Designing an antibody Fv against a DUF1330 protein

The target is a DUF1330 domain-containing protein from Ignavibacteria.

Target sequence: MYKALFFLHKTNEENFEEHFKQFTLKYIGEVIGEKIIAGKVESNLLLEQKYNLFCEVSVENKDEWDKLMNSPAGKKLNEDLSDFHQFITVIFINYDEKL

Starting Fv, numbered sequentially along each chain: VH: EVQLVESGGGLVQPGGSLRLSCAASGFNVDDYPIHWVRQAPGKGLEWVASILRRMVMIYYADSVKGRFTISADTSKNTAYLQMNSLRAEDTAVYYCARQNVFTEDLRTYWGQGTLVTVSS VL: DIQMTQSPSSLSASVGDRVTITCRASQSIGNLVAWYQQKPGKAPKLLIYSASTLDSGVPSRFSGSRSGTDFTLTISSLQPEDFATYYCQQAGIKQWTFGQGTKVEIK

Co-folded model of the target and the binder:
Amino acid sequence: MYKALFFLHKTNEENFEEHFKQFTLKYIGEVIGEKIIAGKVESNLLLEQKYNLFCEVSVENKDEWDKLMNSPAGKKLNEDLSDFHQFITVIFINYDEKL
Amino acid sequence: EVQLVESGGGLVQPGGSLRLSCAASGFNVDDYPIHWVRQAPGKGLEWVASILRRMVMIYYADSVKGRFTISADTSKNTAYLQMNSLRAEDTAVYYCARQNVFTEDLRTYWGQGTLVTVSS
Amino acid sequence: DIQMTQSPSSLSASVGDRVTITCRASQSIGNLVAWYQQKPGKAPKLLIYSASTLDSGVPSRFSGSRSGTDFTLTISSLQPEDFATYYCQQAGIKQWTFGQGTKVEIK
Repeated sequence: MYKALFFLHKTNEENFEEHFKQFTLKYIGEVIGEKIIAGKVESNLLLEQKYNLFCEVSVENKDEWDKLMNSPAGKKLNEDLSDFHQFITVIFINYDEKL
Repeated sequence: EVQLVESGGGLVQPGGSLRLSCAASGFNVDDYPIHWVRQAPGKGLEWVASILRRMVMIYYADSVKGRFTISADTSKNTAYLQMNSLRAEDTAVYYCARQNVFTEDLRTYWGQGTLVTVSS
Repeated sequence: DIQMTQSPSSLSASVGDRVTITCRASQSIGNLVAWYQQKPGKAPKLLIYSASTLDSGVPSRFSGSRSGTDFTLTISSLQPEDFATYYCQQAGIKQWTFGQGTKVEIK
């Protein structure tokens, strides 16, 4: 199992949250073939919370993720993300590696 | 510790070819944008090309499009700049740099540079 | 394409002076600005990223600020080792754009 975690930053840029909800989530969903639901980040234990919204996607493995990102939907998502990379944190988790 | 080491610079004739290497350590070259930046003698910094292999993102400056190709080899943890049809104006010190993206820590890391001289 | 207009192109100042270098982006780029110091024969050294965040090990006399598309690097009290050329940079994924540079000379 391979996961991509998307964290939208808190920001004073007034139009970015609306863009994420309206366009970025849609593009993520098109890559996976599923409707994506974002959650509001509630708190960070003992620290000031820097994130506003969160969503995650899961795929079978890293090779499947790479294949999907090479699709037309993946290229559209990459184009969208490239203009806003300062406002989004993306973390990849590979559950196929032994601990 | 994050390190980048450029190599492959040298003297080449106009119209010739040269391949630069950017050997990375302390991180996986696929997971970060790798940029090539050049500086002609006595001039400012000029961005040349970038690759973020994990997201299939490859870009070139207009001045090098069609002549230069950026790539990465995961097994060697190394990025490359293949330079073809070289011109005198390509003479510069070439730096590779790692860009942090999709994170709060947006710092950059630079190599020491490699000199390319294009002269008859 | 995003343009970064840096000024001045050069300046002379005395040790202890407050030095201000400015950069204007041709369009909105958020906080995606870095500042570099470069000494002759050396690679650029990162001073500031995200417009105002000081890189580790950089002296606190350096600071960065943003107002809209205008970005400022300030050296609060110039030291002899601060003689260098300074560059601003827009740090997009698709491309990087550098200002023309500011040569700071110590009187």

Every structure and effect on binding here is a prediction model's presumably reasonable guess, not a measurement.

What happens with heavy-chain V56T plus light-chain A91K and I93S? V56 grazes target N70, A91 has a backbone hydrogen bond to target H85, and I93 rests against target S82 and H85.

Result: The variant scores below its parent, the best design so far. It has no reliable pose, so its contacts are unknown, but lysine may crowd target H85.

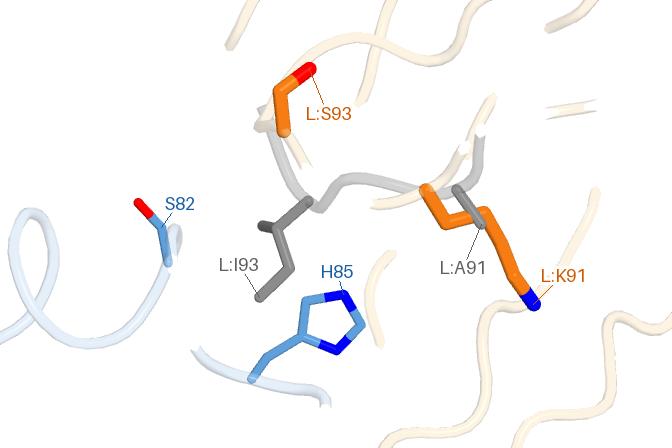
Overlay of light-chain I93S and A91K near target S82 and H85, with old side chains gray, new ones orange and target residues blue. Dashes in these pictures mark polar contacts in a single prediction; a bond that most other predictions lack is treated as absent in the text.

How do light-chain L32Q, I93V and K94P fare? L32 contacts target H85 and Q86, I93 contacts target S82 and H85, and K94 forms salt bridges with target E79 and D83.

Result: Predicted affinity is lower, and the pose is uncertain. Proline cannot pair with the target's acidic side chains, which may contribute.

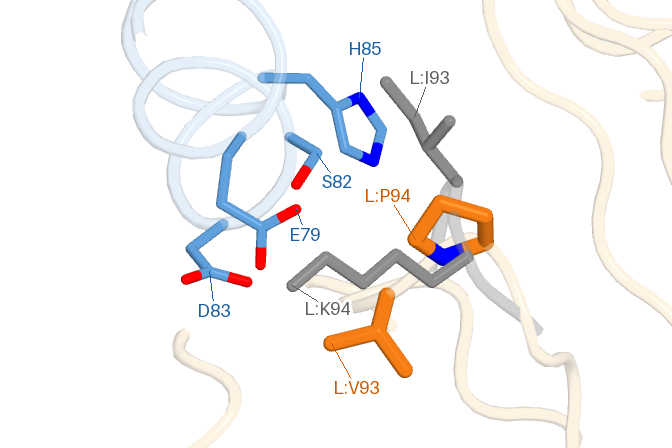
Overlay of light-chain I93V and K94P near target E79, S82, D83 and H85.

What about heavy-chain V56Y, Q99S and F102N? V56 and Q99 only brush the target, while F102 in CDR-H3 lies against target L81, H85, T89 and V90, hydrogen-bonding backbone to backbone with V90.

Result: These swaps are expected to hurt. No clear pose emerges, but small, polar asparagine is plausibly a poor match for the target's leucine and valine.

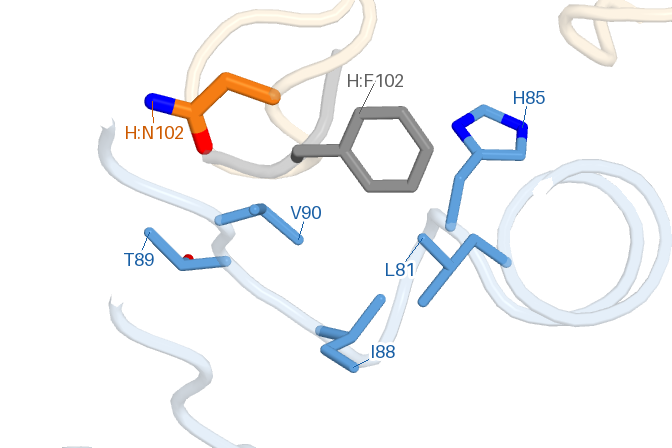
Heavy-chain F102N beside target L81, H85, I88, T89 and V90.

What follows from heavy-chain M55S with light-chain I93Q and K94R? M55 contacts target N78, I93 meets target S82 and H85, and K94 pairs with target E79 and D83.

Result: This variant ranks below the parent and cannot be placed with confidence. Arginine keeps the positive charge, so its shape or the loss of hydrophobic side chains may be responsible.

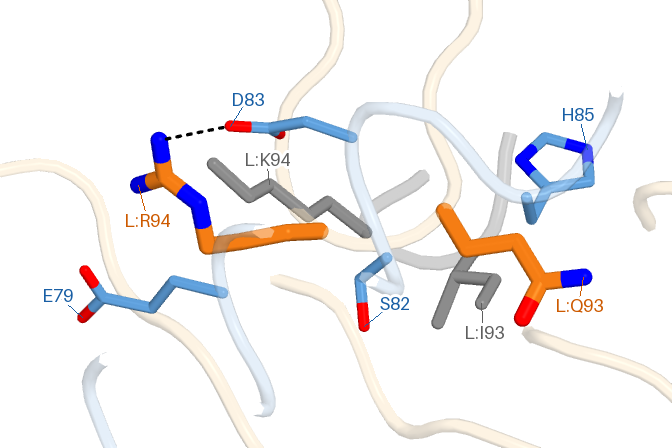
Light-chain K94R and I93Q beside target E79, S82, D83 and H85.

Do heavy-chain R54P and light-chain I93L change the prediction? R54 hydrogen-bonds to target Y2 and leans on F92, close to the target's similarly charged K62. I93 touches target S82 and H85.

Result: Predicted affinity falls, with no dependable pose. Proline removes a possible repulsion, but probably sacrifices arginine's contacts and constrains CDR-H2.

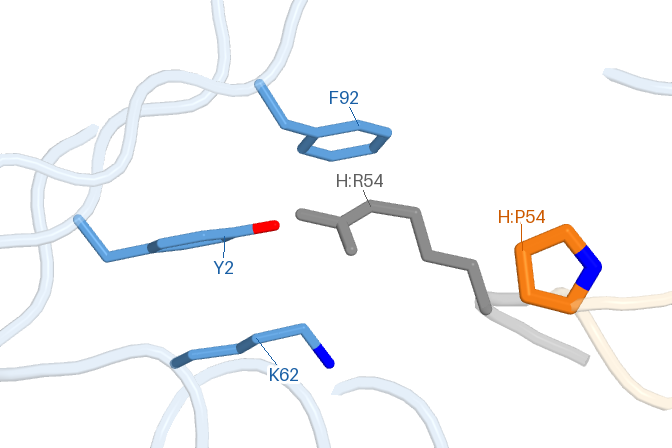
Heavy-chain R54P beside target Y2, K62 and F92.

What do heavy-chain F102V and E104A do? F102 covers target L81, H85, T89 and V90, while E104 forms a salt bridge with target K50 and hydrogen-bonds to Y51.

Result: The variant scores about level with the parent, which is kept. Neither new residue holds a steady contact, and the pose shifts. Heavy-chain R53 gains a salt bridge to target D66, and heavy-chain R54 and M55 reach target W65, perhaps offsetting losses that include packing at target N78, S82 and Q86.

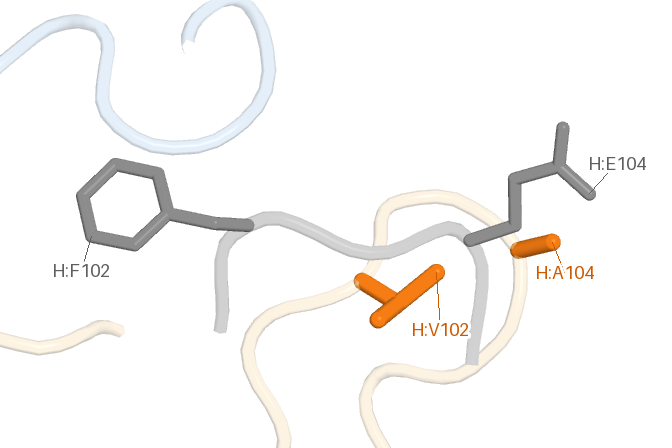
Overlay of heavy-chain F102V and E104A, with no target residue near enough to draw.

How about heavy-chain R54S, M57L and T103Q with light-chain I29L? R54 contacts target Y2 and F92, M57 meets target N78 and S82, T103 skims target H9, H85, I88 and T89, and I29 has a backbone hydrogen bond to target Q86.

Result: The set is expected to hurt. Its pose is unresolved, though serine is probably too short to replace arginine's contacts.

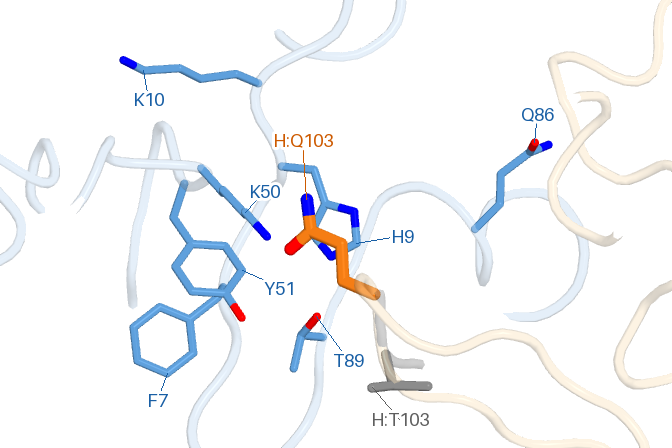
Overlay of heavy-chain T103Q near target H9, K50, Y51, Q86 and T89.

What comes of heavy-chain V101Y and E104P? V101 sits against target H85, and E104 engages target K50 and Y51.

Result: Predicted affinity is far higher, and this variant becomes the parent. Y101 stays against target H85, and P104 meets target H9. Heavy-chain R53, R54 and M55 gain contacts with target D66, W65 and F92 respectively, while some packing at target N78 and S82 and the backbone bond to V90 disappear. Proline may stiffen CDR-H3 while tyrosine offers histidine a broader face, but neither swap is tested alone.

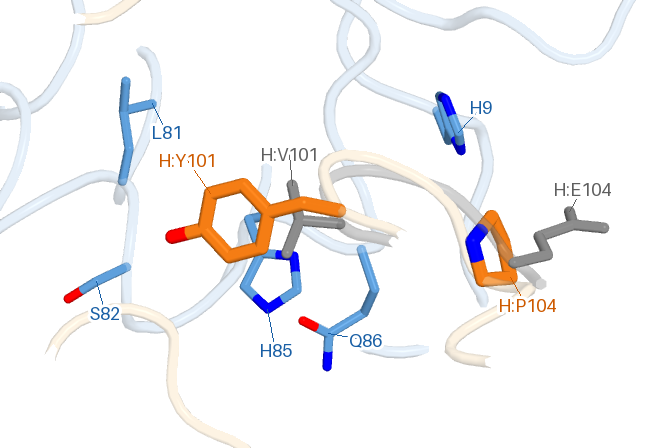
Overlay of heavy-chain E104P and V101Y near target H9, L81, H85 and Q86.

How do light-chain G30Y and K94R compare with this parent? G30 has no lasting target contact, and K94 now forms its salt bridge with target E79.

Result: The pair scores far below the parent and yields no trustworthy pose. The charge is preserved, and the contacts do not explain so large a drop.

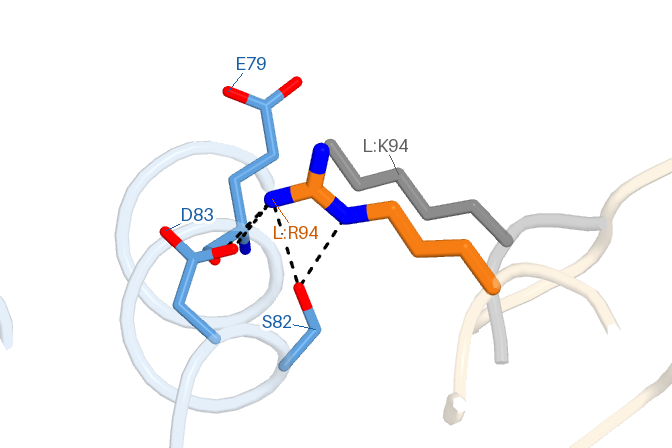
Light-chain K94R beside target E79, S82 and D83.

What if heavy-chain P33L accompanies light-chain G30Y and K94R? Neither P33 nor G30 steadily touches the target, while K94 pairs with target E79.

Result: Predicted affinity is lower than the parent's. Y30 reaches target F16, R94 bonds with target S82 and D83 instead of E79, and heavy-chain R53 loses its salt bridge. P33L appears to soften the previous drop, for unclear reasons, since L33 makes no steady contact either.

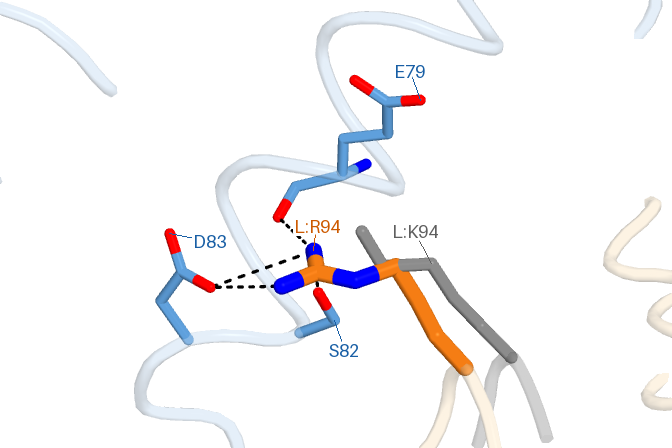
Light-chain K94R with target E79, S82 and D83.

What is the effect of heavy-chain Y101L and light-chain K94E? Y101 lies against target H85, and K94 pairs with target E79.

Result: These swaps are expected to hurt badly, and no firm pose is found. Glutamate would probably repel target E79, and leucine gives up the aromatic ring.

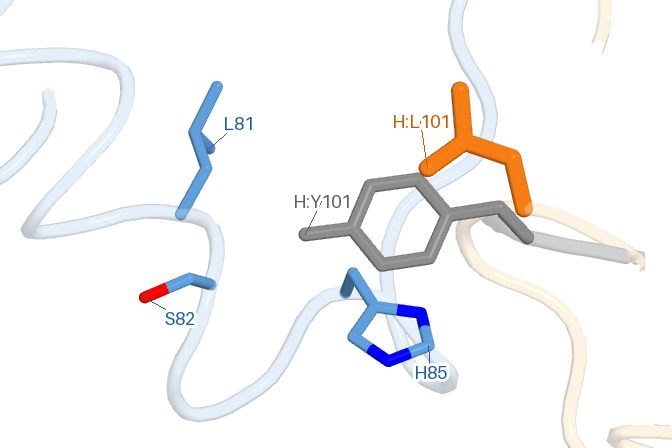
Overlay of heavy-chain Y101L near target L81, S82 and H85.

Where do heavy-chain D30E, R53K, R54Y and M55N lead? D30 has no stable contact, R53 pairs with target D66, R54 engages target Y2, W65 and F92, and M55 meets target N78 and F92.

Result: The variant scores far below the parent, with its placement uncertain. Changing three neighbors probably disrupts CDR-H2's fitted mix of polar and hydrophobic contacts.

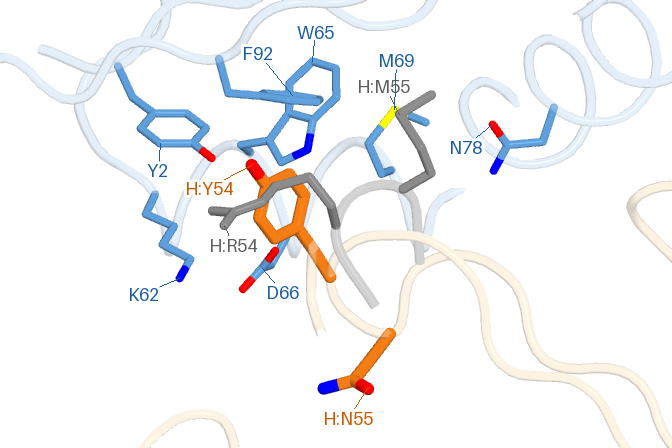
Overlay of heavy-chain R54Y and M55N near target Y2, W65, N78 and F92.

What about heavy-chain F102L and T103Y with light-chain L32T and I93G? F102 nestles among target L81, H85, I88 and V90, while the other three touch the target only lightly.

Result: Predicted affinity drops sharply, and the pose is unreliable. Tyrosine may be too bulky at heavy-chain 103, and glycine may loosen CDR-L3.

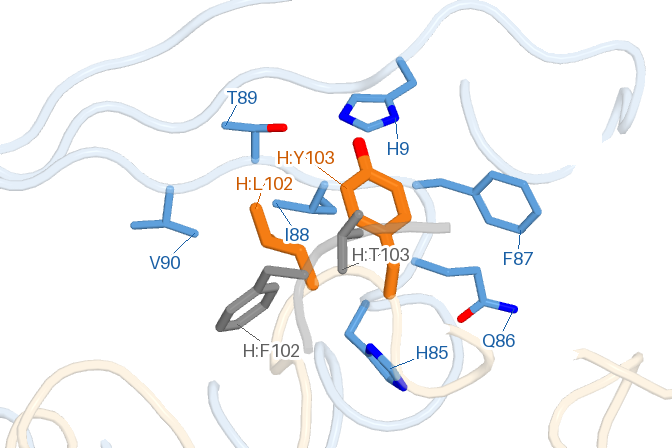
Overlay of heavy-chain F102L and T103Y near target H85, Q86, I88 and V90.

How do heavy-chain Y101R, F102R and T103P fare with light-chain L32M? Both rings contact target H85, with F102 also reaching target L81, I88 and V90. T103 and L32 brush the surface around target Q86.

Result: This set scores far below the parent, without a convincing pose. Adjacent positive charges probably suit this largely hydrophobic patch poorly, and proline cannot donate a backbone hydrogen bond.

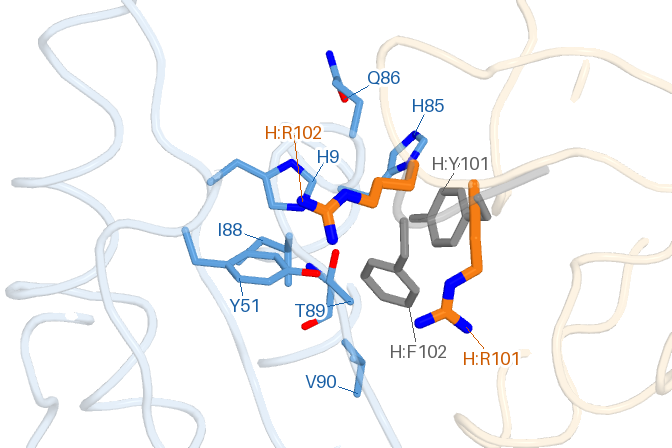
Overlay of heavy-chain F102R and Y101R near target H85, Q86, I88 and V90.

Do heavy-chain M57Q and light-chain I93N matter? M57 rests on target N78, and I93 just grazes target S82.

Result: Predicted affinity is much lower, and the model settles on no pose. Polar amides may cost more to take out of water, though these modest contacts hardly explain the size of the loss.

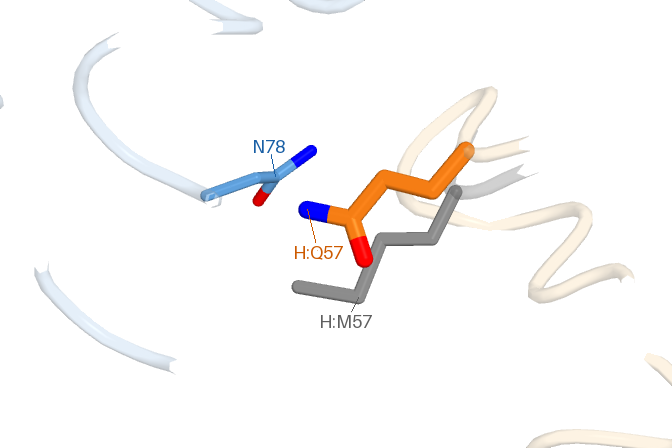
Overlay of heavy-chain M57Q near target N78.

What happens with heavy-chain Y101H and F102L plus light-chain L32R? Y101 contacts target H85, F102 covers target L81, H85, I88 and V90, and L32 skims target H85 and Q86.

Result: The variant scores above the parent and replaces it. All three new residues touch target Q86, and R32 hydrogen-bonds to the backbone of target D83. Heavy-chain T103 gains a backbone bond to target Q86, while heavy-chain P104 leaves target H9. The added polar contacts may outweigh the lost hydrophobic packing.

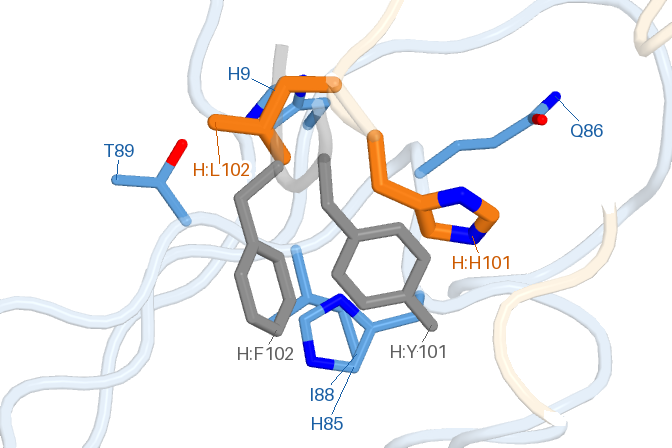
Overlay of heavy-chain F102L and Y101H near target H85, Q86 and I88.

What do heavy-chain H101Y, L102F and T103G do alongside light-chain G30Y? H101 touches target H85 and Q86, and L102 touches target Q86. T103 bonds to the target's Q86 backbone and contacts its F87, while G30 has no steady partner.

Result: Predicted affinity is higher, making this the new parent. Y101 contacts target H85, F102 returns to target H85, I88 and V90, and G103 hydrogen-bonds backbone to backbone with target H85 and I88. Y30 lies against target E14 and F16. Light-chain N31 and R32 gain hydrogen bonds to target Q86, though light-chain I93 loses its packing. Glycine, lacking a side chain, may let the backbones approach more closely.

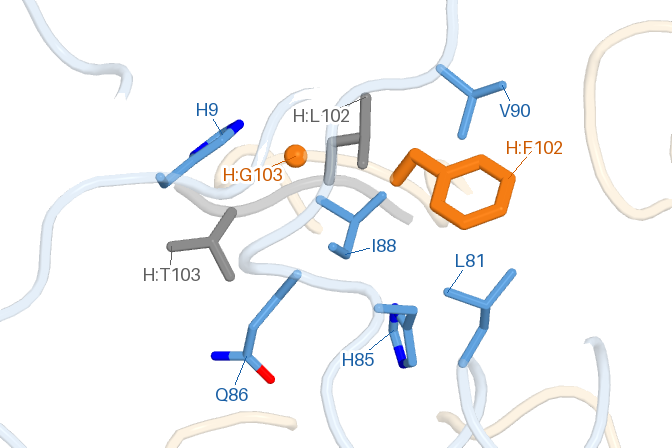
Overlay of heavy-chain L102F and T103G near target H85, Q86, I88 and V90.

How about heavy-chain R54E, V56K, F102V and L106T? R54 engages target Y2, W65 and F92 near K62, and V56 sits against target D66, M69 and N70. F102 covers target H85, I88 and V90, and L106 meets target Q86.

Result: The swaps are expected to hurt greatly, and no credible pose appears. Any attraction between glutamate and target K62 is probably outweighed by lost packing.

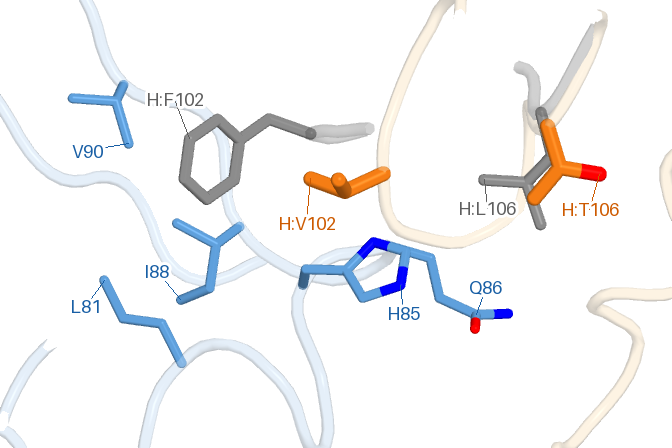
Overlay of heavy-chain F102V and L106T near target H85, Q86, I88 and V90.

The best design carries heavy-chain V101Y, T103G and E104P with light-chain G30Y and L32R. It scores far above the start, and its interface is predicted with confidence.

Final sequence: VH: EVQLVESGGGLVQPGGSLRLSCAASGFNVDDYPIHWVRQAPGKGLEWVASILRRMVMIYYADSVKGRFTISADTSKNTAYLQMNSLRAEDTAVYYCARQNYFGPDLRTYWGQGTLVTVSS VL: DIQMTQSPSSLSASVGDRVTITCRASQSIYNRVAWYQQKPGKAPKLLIYSASTLDSGVPSRFSGSRSGTDFTLTISSLQPEDFATYYCQQAGIKQWTFGQGTKVEIK

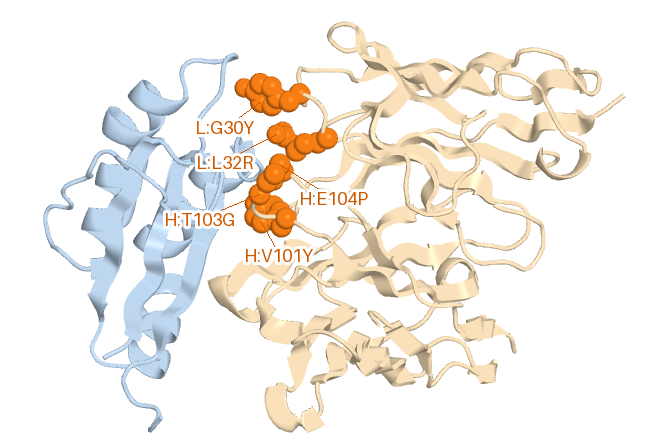
The whole final complex, with the target pale blue, the binder pale orange and side chains that differ from the start as orange spheres.

The predictions favor a binder that surrounds target H85 and Q86, although swaps always come in groups, so individual preferences are inferences. In CDR-H3 they favor an aromatic ring at heavy-chain 101 against target H85, phenylalanine at 102 against target I88 and V90, glycine at 103 for backbone pairing, and proline at 104. Leucine or valine at 102 is tolerated in some combinations, and the salt bridge to target K50 appears dispensable. On the light chain, they favor tyrosine at 30 against target E14 and F16, hydrogen-bonding side chains at 31 and 32 for target Q86, and lysine at 94 opposite target E79.

In CDR-H2, the predictions favor keeping heavy-chain R53 for target D66, heavy-chain R54 for target Y2, W65 and F92, and the hydrophobic run at heavy-chain 55 to 57. They disfavor combinations that put arginines at heavy-chain 101 and 102 or larger side chains at 103. They also argue against replacing heavy-chain R54 or light-chain I93 or K94, since every variant that does so scores below its parent.